Researcher: The target is GumN, a polysaccharide biosynthesis protein from Marinobacterium, or possibly one domain of it. Its site is a largely hydrophobic surface of helices and adjoining loops.

Target sequence: MLFCAPPLWAQSPVWRIADGSSVLYLGATVHMLRPGDLPLPGVFDEVYAQSDVLLFEADLGALAQPDVQGLIAQGMVYADGGSLSEHVSESTWQRLERYAVSHGLAPQMLQPLRPSGVFLTLLGIEMMRLGATEEGVDMRLYRQALDDGKPVIGLETIEQHLEYLFSMGEEDPDLFMTQVLDELEVDSAMLDTLIDAWRRGDEAVLYDELVLQLKLEYEPLYRTLVLERNRLWWSQIEALLHSPQTELVLVGAAHLVGPDGLLSRARGLGFTVEAMQ

Starting minibinder: DDDLDVDITLEGDIVEVTVTLDEDSDVEVENLRVFVFAIDDDGDENPLLPLNVWSFAGNTFTFYSVYPKADDDIDSIRVIVKDADGDVLWEETI

Predicted complex (target, then binder):
């Protein structure tokens, strides 16, 4: 049998980061999952049990509160009574109108929405059409941590999180709307590919599917949504790597993979990075 | 008994629906669903675009939807509150 060599492949969406005796786990999340995508990979149960504290991108408990949801709703619309068609080119608006009509939406419903509001609303509708729900990896583990009394921390304050959220598309609305409308062409086969790669912890496929086009074609957005957030988070993660606690840091897969991802950052600084099985 | 209060506020381009349940209600606040429709001059109903995922605190459920204030064709707004089984708990047109 010519295939006796041990297989060398990543087998989970969780990585162990170590510096001497200090250990931290980086887990890749998917924010919306379909029922058929469950159960989560067993590695999450293993590292969760070993972890003293869980860290998420933001304070998920605070985000769920009605007062913060009200701030989110207010931030999704133009405060001054402006309209989206006045903030994008005529050709972009016509594309948005066609999208709305083809999905049974009156185009006038889009007019009050800022670019970030369009993204949040339409992406949510599209993912639900594919059978995904809001209870993804992060919300499931967050709820378990609350039930178990395990400490949880957000890497971003609510103010920081909302600032990132509502800055999307304000600098170049036409470019952002093009990105949004291109990304709304998701089908179940594309989602299957993404989920399979996520389960295997396949950094190359995850990079190609989640990051590469954004980085190459929409670079200012890539800087805001990935690079700046990763920089903010890394200073905290590095400090945690010097603590005696064991931490589980749960962030979207796009933040972990590729040359600017947190995994590459850790490798470049000389930390031991090991994919978990 | 399913006693509830519904408060509807239109401000700018947002309609806010706040549902408050009595303490002894047999409906759980997390099971409430709110639907909002614009009714035009011809009587045609169009669902308004939601701005949030269901949010609640204590006995209060809050829902936000787009209200395209500049759309002169909107005649009225129909608000429906249902439980998770789809039973209508409250309905009004304003």
């Amino acid at each position: 049998m010519l295939f006796c060599a041990p297989p060398l492949w990543a087998q989970s969406p969780v990585w162990r980061i170590a510096d001497g005796s200090s250990v931290l786990y980086l887990g890749a999340t998917v924010h919306m999952l379909r029922p058929g995508d469950l159960p989560l990979p067993g590695v999450f149960d293993e590292v969760y049990a070993q972890s003293d504290v869980l860290l998420f991108e933001a304070d998920l408990g605070a985000l769920a509160q009605p007062d913060v949801q009200g701030l989110i709703a207010q931030g999704m619309v133009y405060a001054d009574g402006g309209s989206l068609s006045e903030h994008v080119s005529e050709s972009t608006w016509q594309r948005l109108e066609r999208y709305a009509v083809s999905h049974g939406l009156a185009p006038q419903m889009l007019q009050p929405l800022r670019p970030s509001g369009v993204f949040l609303t339409l992406l949510g509708i599209e993912m639900m059409r594919l059978g995904a729900t809001e209870e993804g990896v992060d919300m499931r583990l967050y709820r378990q941590a609350l039930d178990d009394g395990k400490p949880v921390i957000g890497l971003e304050t609510i103010e920081q999180h909302l600032e990132y959220l509502f800055s999307m598309g304000e600098e170049d609305p036409d470019l952002f709307m093009t990105q949004v409308l291109d990304e709304l062409e998701v089908d179940s086969a594309m989602l299957d590919t993404l989920i399979d790669a996520w389960r295997r912890g396949d950094e190359a496929v995850l990079y190609d599917e989640l990051v590469l086009q954004l980085k190459l074609e929409y670079e200012p957005l890539y800087r805001t949504l990935v690079l700046e957030r990763n920089r903010l988070w890394w200073s905290q993660i590095e400090a945690l790597l010097h603590s005696p606690q064991t931490e589980l840091v749960l962030v979207g897969a796009a933040h972990l993979v590729g040359p600017d991802g947190l995994l590459s950052r850790a490798r470049g600084l000389g930390f031991t990075v090991e994919a978990m099985q | 008994d399913d006693d509830l209060d519904v408060d509807i506020t239109l401000e700018g381009d947002i309609v806010e629906v706040t549902v408050t349940l009595d303490e002894d209600s047999d409906v759980e606040v997390e099971n409430l669903r709110v639907f909002v429709f614009a009714i035009d001059d011809d009587g045609d109903e169009n669902p308004l675009l939601p701005l949030n995922v269901w949010s609640f605190a204590g006995n209060t459920f809050t829902f936000y939807s787009v209200y395209p204030k500049a759309d002169d064709d909107i005649d009225s707004i129909r608000v429906i509150v249902k439980d998770a089984d789809g039973d209508v708990l409250w309905e009004e047109t304003i």

Modeller: The structures and the direction of every binding change are computed, with no measurement to confirm them. Each variant is built on and compared with the reference, the best design so far. Mutations always name binder residues.

Researcher: A57, on a strand, rests against target P66. What does A57→F do?

Modeller: It is expected to hurt. The ring instead meets target G61, A64, Y142 and L146, while binder D13, I14 and L51 lose contacts. The added bulk probably shifts the binder.

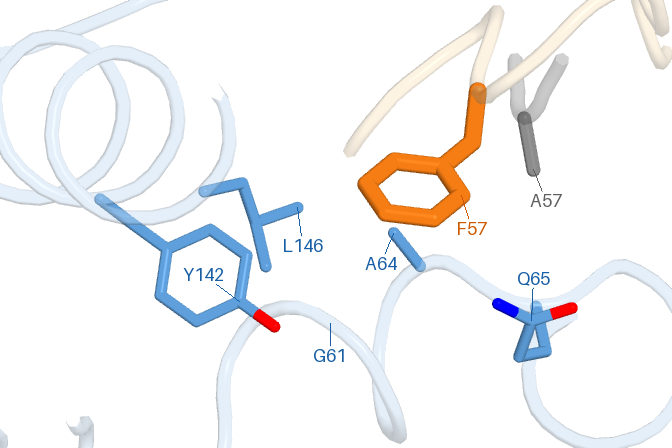
A57→F near target G61, A64, Y142 and L146, with the old binder overlaid on the new pose (old side chain gray, new orange, target blue). Throughout, dashed lines are the polar contacts of just the one model drawn; only those that persist from model to model count as bonds in the text.

Researcher: Strand residue I14 touches target A73, Q74 and V77. What about I14→L?

Modeller: It ranks better and becomes the reference. Leucine keeps those partners, and binder N52 gains a hydrogen bond to the backbone of target L120, though binder D71 leaves target Q108. The different branching may let the binder settle more comfortably.

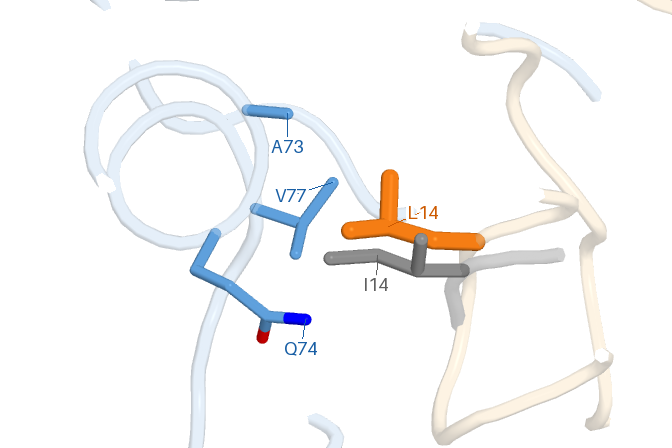
I14→L beside target A73, Q74 and V77.

Researcher: Loop residue L49 lies against target L105, M109 and T121. How does L49→F fare?

Modeller: The predicted effect is strongly negative. Phenylalanine keeps target L105 but trades the others for I125 and M128, and binder N52 loses its hydrogen bond. The ring may not fit where leucine does.

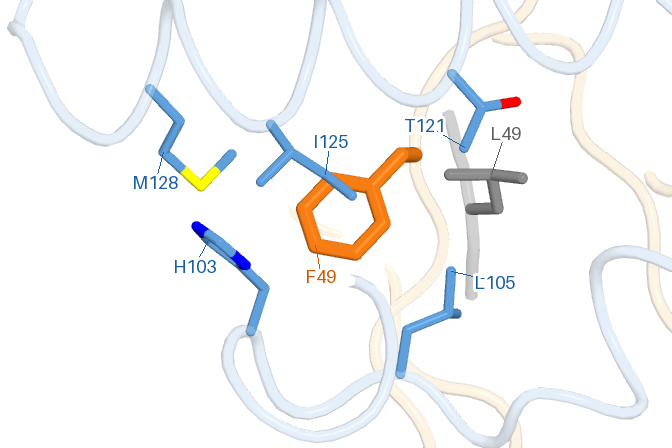
L49→F near target L105, T121, I125 and M128, with the old binder overlaid on the new pose.

Researcher: Loop residue D13 touches target P112, and strand residue F56 grazes target P66. What about D13→N + F56→I?

Modeller: The pair is expected to help and is carried forward. N13 keeps target P112, adds V77 and G81, and hydrogen-bonds to the backbone of Y78 and G82. Binder I56 stays peripheral, and N52 loses its contacts. Unlike aspartate, asparagine can donate hydrogen bonds, which plausibly suits this target loop, but neither mutation is tested alone.

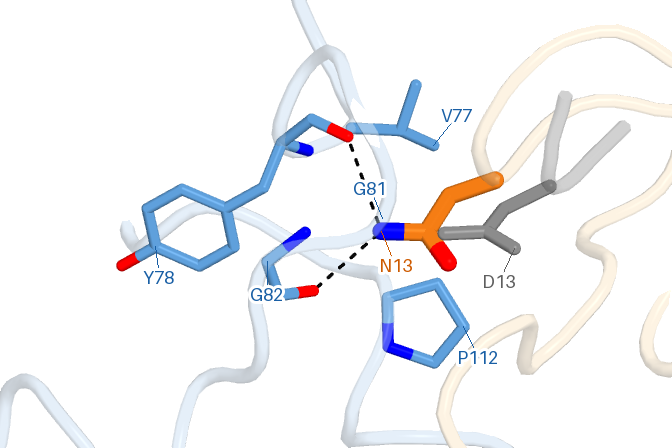
D13→N with target V77, Y78, G81, G82 and P112.

Researcher: V66, on a strand, meets target M109, P112 and L113. And V66→A?

Modeller: It ranks about the same, so valine stays. Alanine still reaches target P112 and L113, suggesting that contact with M109 matters little from here.

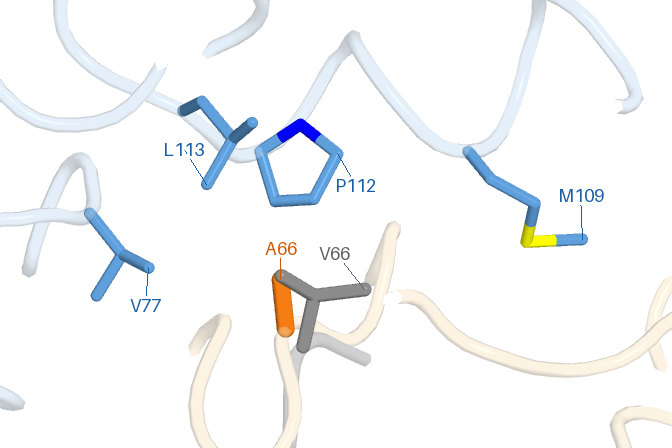
V66→A near target M109, P112 and L113.

Researcher: Loop residue L48 touches target M109, and strand residue Y64 covers target G70 and A73. What happens with L48→R + Y64→R?

Modeller: It ranks far worse. The binder cannot be placed reliably, so there are no new contacts to interpret. Charged side chains may be poorly suited to these nonpolar patches, though either mutation could be responsible.

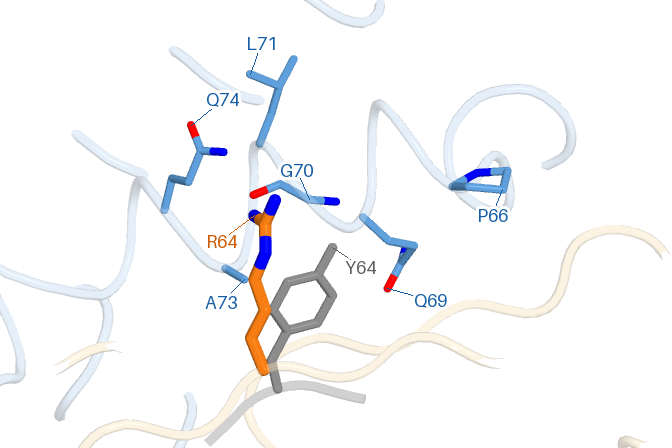
Y64→R near target Q69, G70 and A73, with the variant overlaid on the earlier pose.

Researcher: Consider L49→H + L51→F + A57→P + A70→L. L49 contacts target M109 and T121, and its loop neighbour L51 contacts target A73 and M76. A57 skims target P66, and loop residue A70 skims target G81 and S83.

Modeller: This is expected to hurt badly, and no dependable arrangement emerges. Replacing both leucines may spoil the hydrophobic fit, and proline may disturb the strand, but the causes cannot be separated.

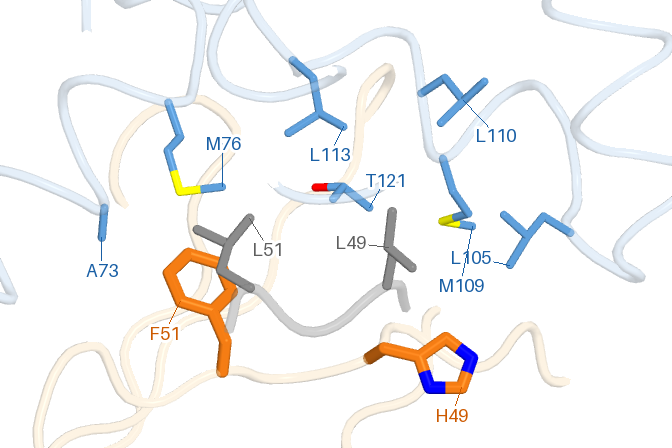
L49→H + L51→F near target A73, M76, M109 and T121, with the variant overlaid on the earlier pose.

Researcher: What about L48→Q + L51→H, where L48 meets target M109 and L51 meets target A73 and M76?

Modeller: The predicted effect is large and negative, with the binder's placement uncertain. More polar side chains probably cover this greasy surface less well than leucines.

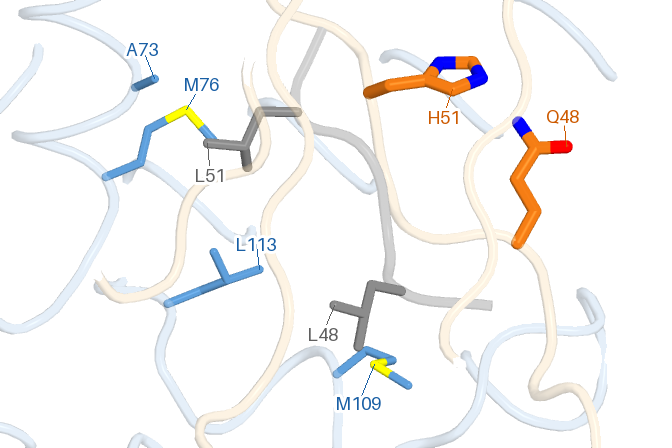
L48→Q + L51→H with target A73, M76, M109 and L113.

Researcher: Strand residue S55 sits against target P66 and Q69. What does S55→L do?

Modeller: It ranks much worse. Leucine keeps both neighbours, but binder W54 loses its backbone hydrogen bond to target Q69, and binder N13 loses its hold on target G81 and G82. The larger side chain may wedge the surfaces apart.

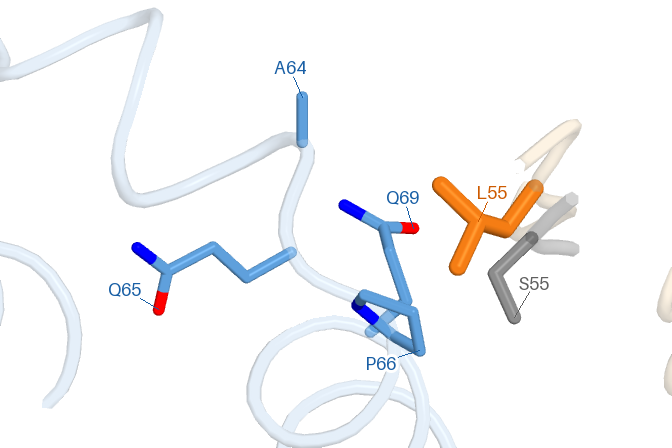
S55→L beside target P66 and Q69.

Researcher: In the loops, take G12→L + L48→F + L49→Y + V53→I. G12 has no consistent partner, L48 touches target M109, L49 touches target M109 and T121, and V53 touches target Q69.

Modeller: The combination is expected to hurt greatly. L12 only brushes the target, F48 has no stable contact, and Y49 leaves target T121 for A106 and Q108 while keeping M109. I53 reaches target I72, A73 and M76, but binder N13 loses its hydrogen bond to target Y78. Together with L49→F, this suggests that rings fit position 49 poorly, although the other mutations may contribute.

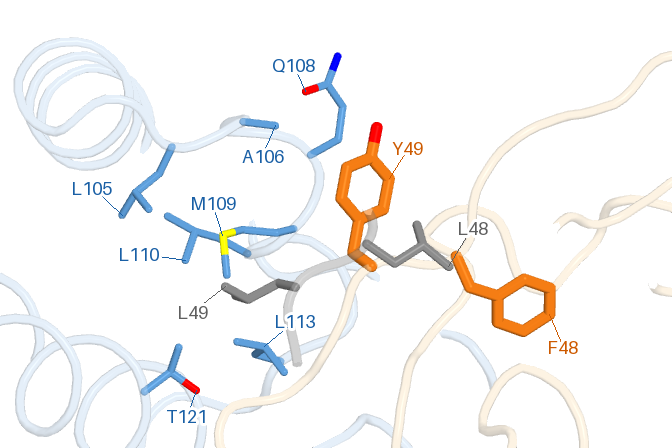
L48→F + L49→Y near target A106, Q108, M109 and T121.

Researcher: How about P47→E + N52→P + K69→A + A70→N? Strand residue P47 grazes target M109. In the loops, N52 has no steady partner, K69 grazes target G81, and A70 grazes target G81 and S83.

Modeller: The predicted effect is positive, making this the reference. P52 nestles against target M76, L120 and T121, while N70 hydrogen-bonds to target S83 and the backbone of G81. Binder E47 and A69 remain marginal, and binder P68 leaves target M109. Proline may fill a nonpolar gap and stiffen its loop while asparagine secures the polar edge, but no single mutation can take the credit.

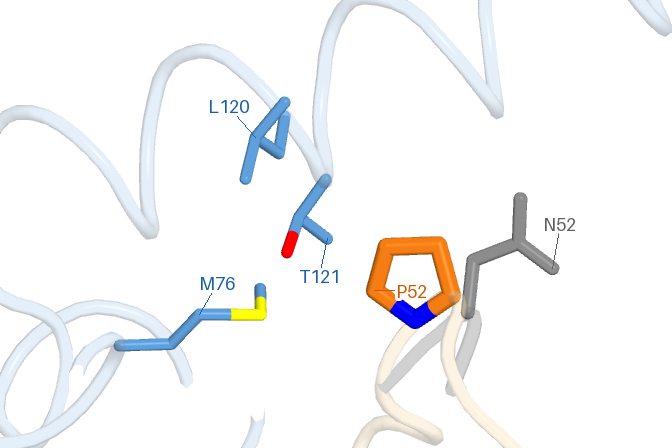
N52→P with target M76, L120 and T121.

Researcher: E47 only brushes target M109. What about E47→A?

Modeller: The predicted effect is neutral, and glutamate stays. Alanine is just as peripheral, so the charge here seems unimportant.

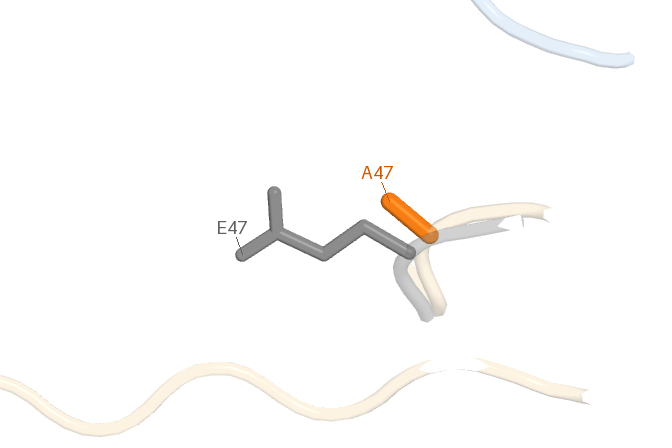
E47→A, with no target residue close enough to draw.

Researcher: L48 rests on target M109, and loop residue Y67 skims target P112. How does L48→Q + Y67→R compare?

Modeller: It ranks about level and is not adopted. Q48 has no steady contact, and R67 remains marginal. Elsewhere, binder N13 and N70 gain hydrogen bonds while L49, V66 and P68 lose some packing, perhaps cancelling out. This points to L51→H as the likelier problem in L48→Q + L51→H, although the backgrounds differ.

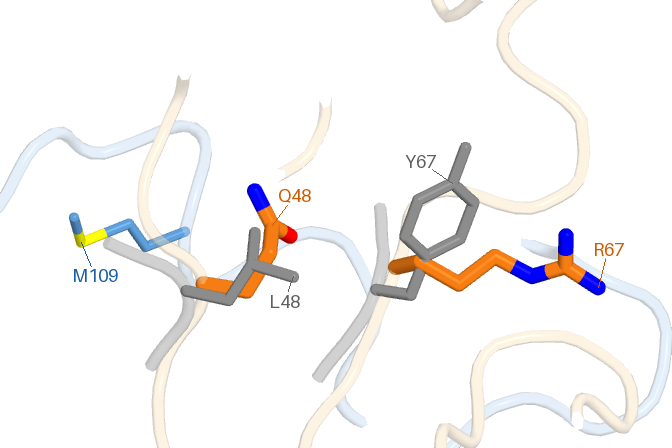
L48→Q + Y67→R with target M109.

Researcher: A69 lightly touches target G81. And A69→S?

Modeller: It is expected to make little difference, so alanine stays. Serine also just grazes target G81, and binder P68 loses contact with target P112. The hydroxyl apparently finds no useful partner.

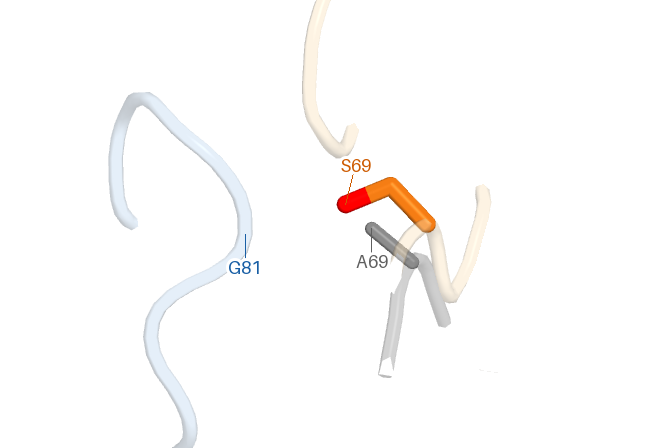
A69→S beside target G81.

Researcher: Which design is best overall?

Modeller: The one carrying D13→N + I14→L + P47→E + N52→P + F56→I + K69→A + A70→N. It ranks far better than the start, and its interface is predicted with confidence.

Final sequence: DDDLDVDITLEGNLVEVTVTLDEDSDVEVENLRVFVFAIDDDGDENELLPLPVWSIAGNTFTFYSVYPANDDDIDSIRVIVKDADGDVLWEETI

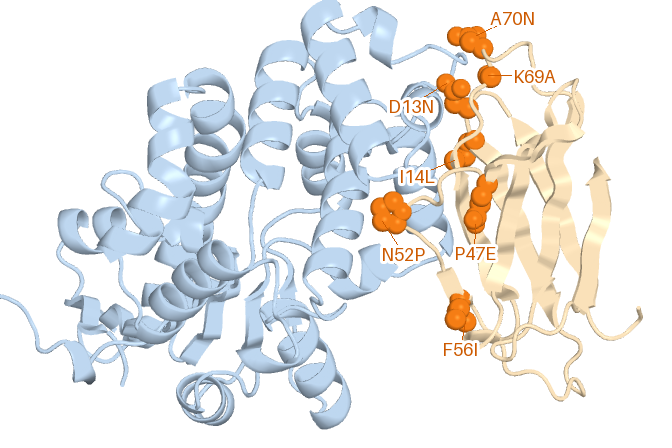
The final complex, with the target pale blue, the binder pale orange and side chains that differ from the start as orange spheres.

Researcher: What does this target want from a binder?

Modeller: The predictions favor a mainly aliphatic centre: binder L14 on target A73 and Q74, L49 on target M109 and T121, L51 on target A73 and M76, and P52 on target M76, L120 and T121. Binder Y64 covers target G70 and A73, and a small residue at 55 appears to let binder W54's backbone reach target Q69. At the edge, they favor designs with asparagines at 13 and 70, hydrogen-bonding to the target loop from Y78 to S83, though these, like P52, appear only alongside other mutations.

Binder positions 47, 66 and 69 tolerate the substitutions tried, as 48 and 67 do in one pairing. The predictions argue against bulk at 55 or 57 and rings at 49 and, less certainly because the evidence comes from combinations, against rings or polar groups at 51 and arginine at 48 or 64.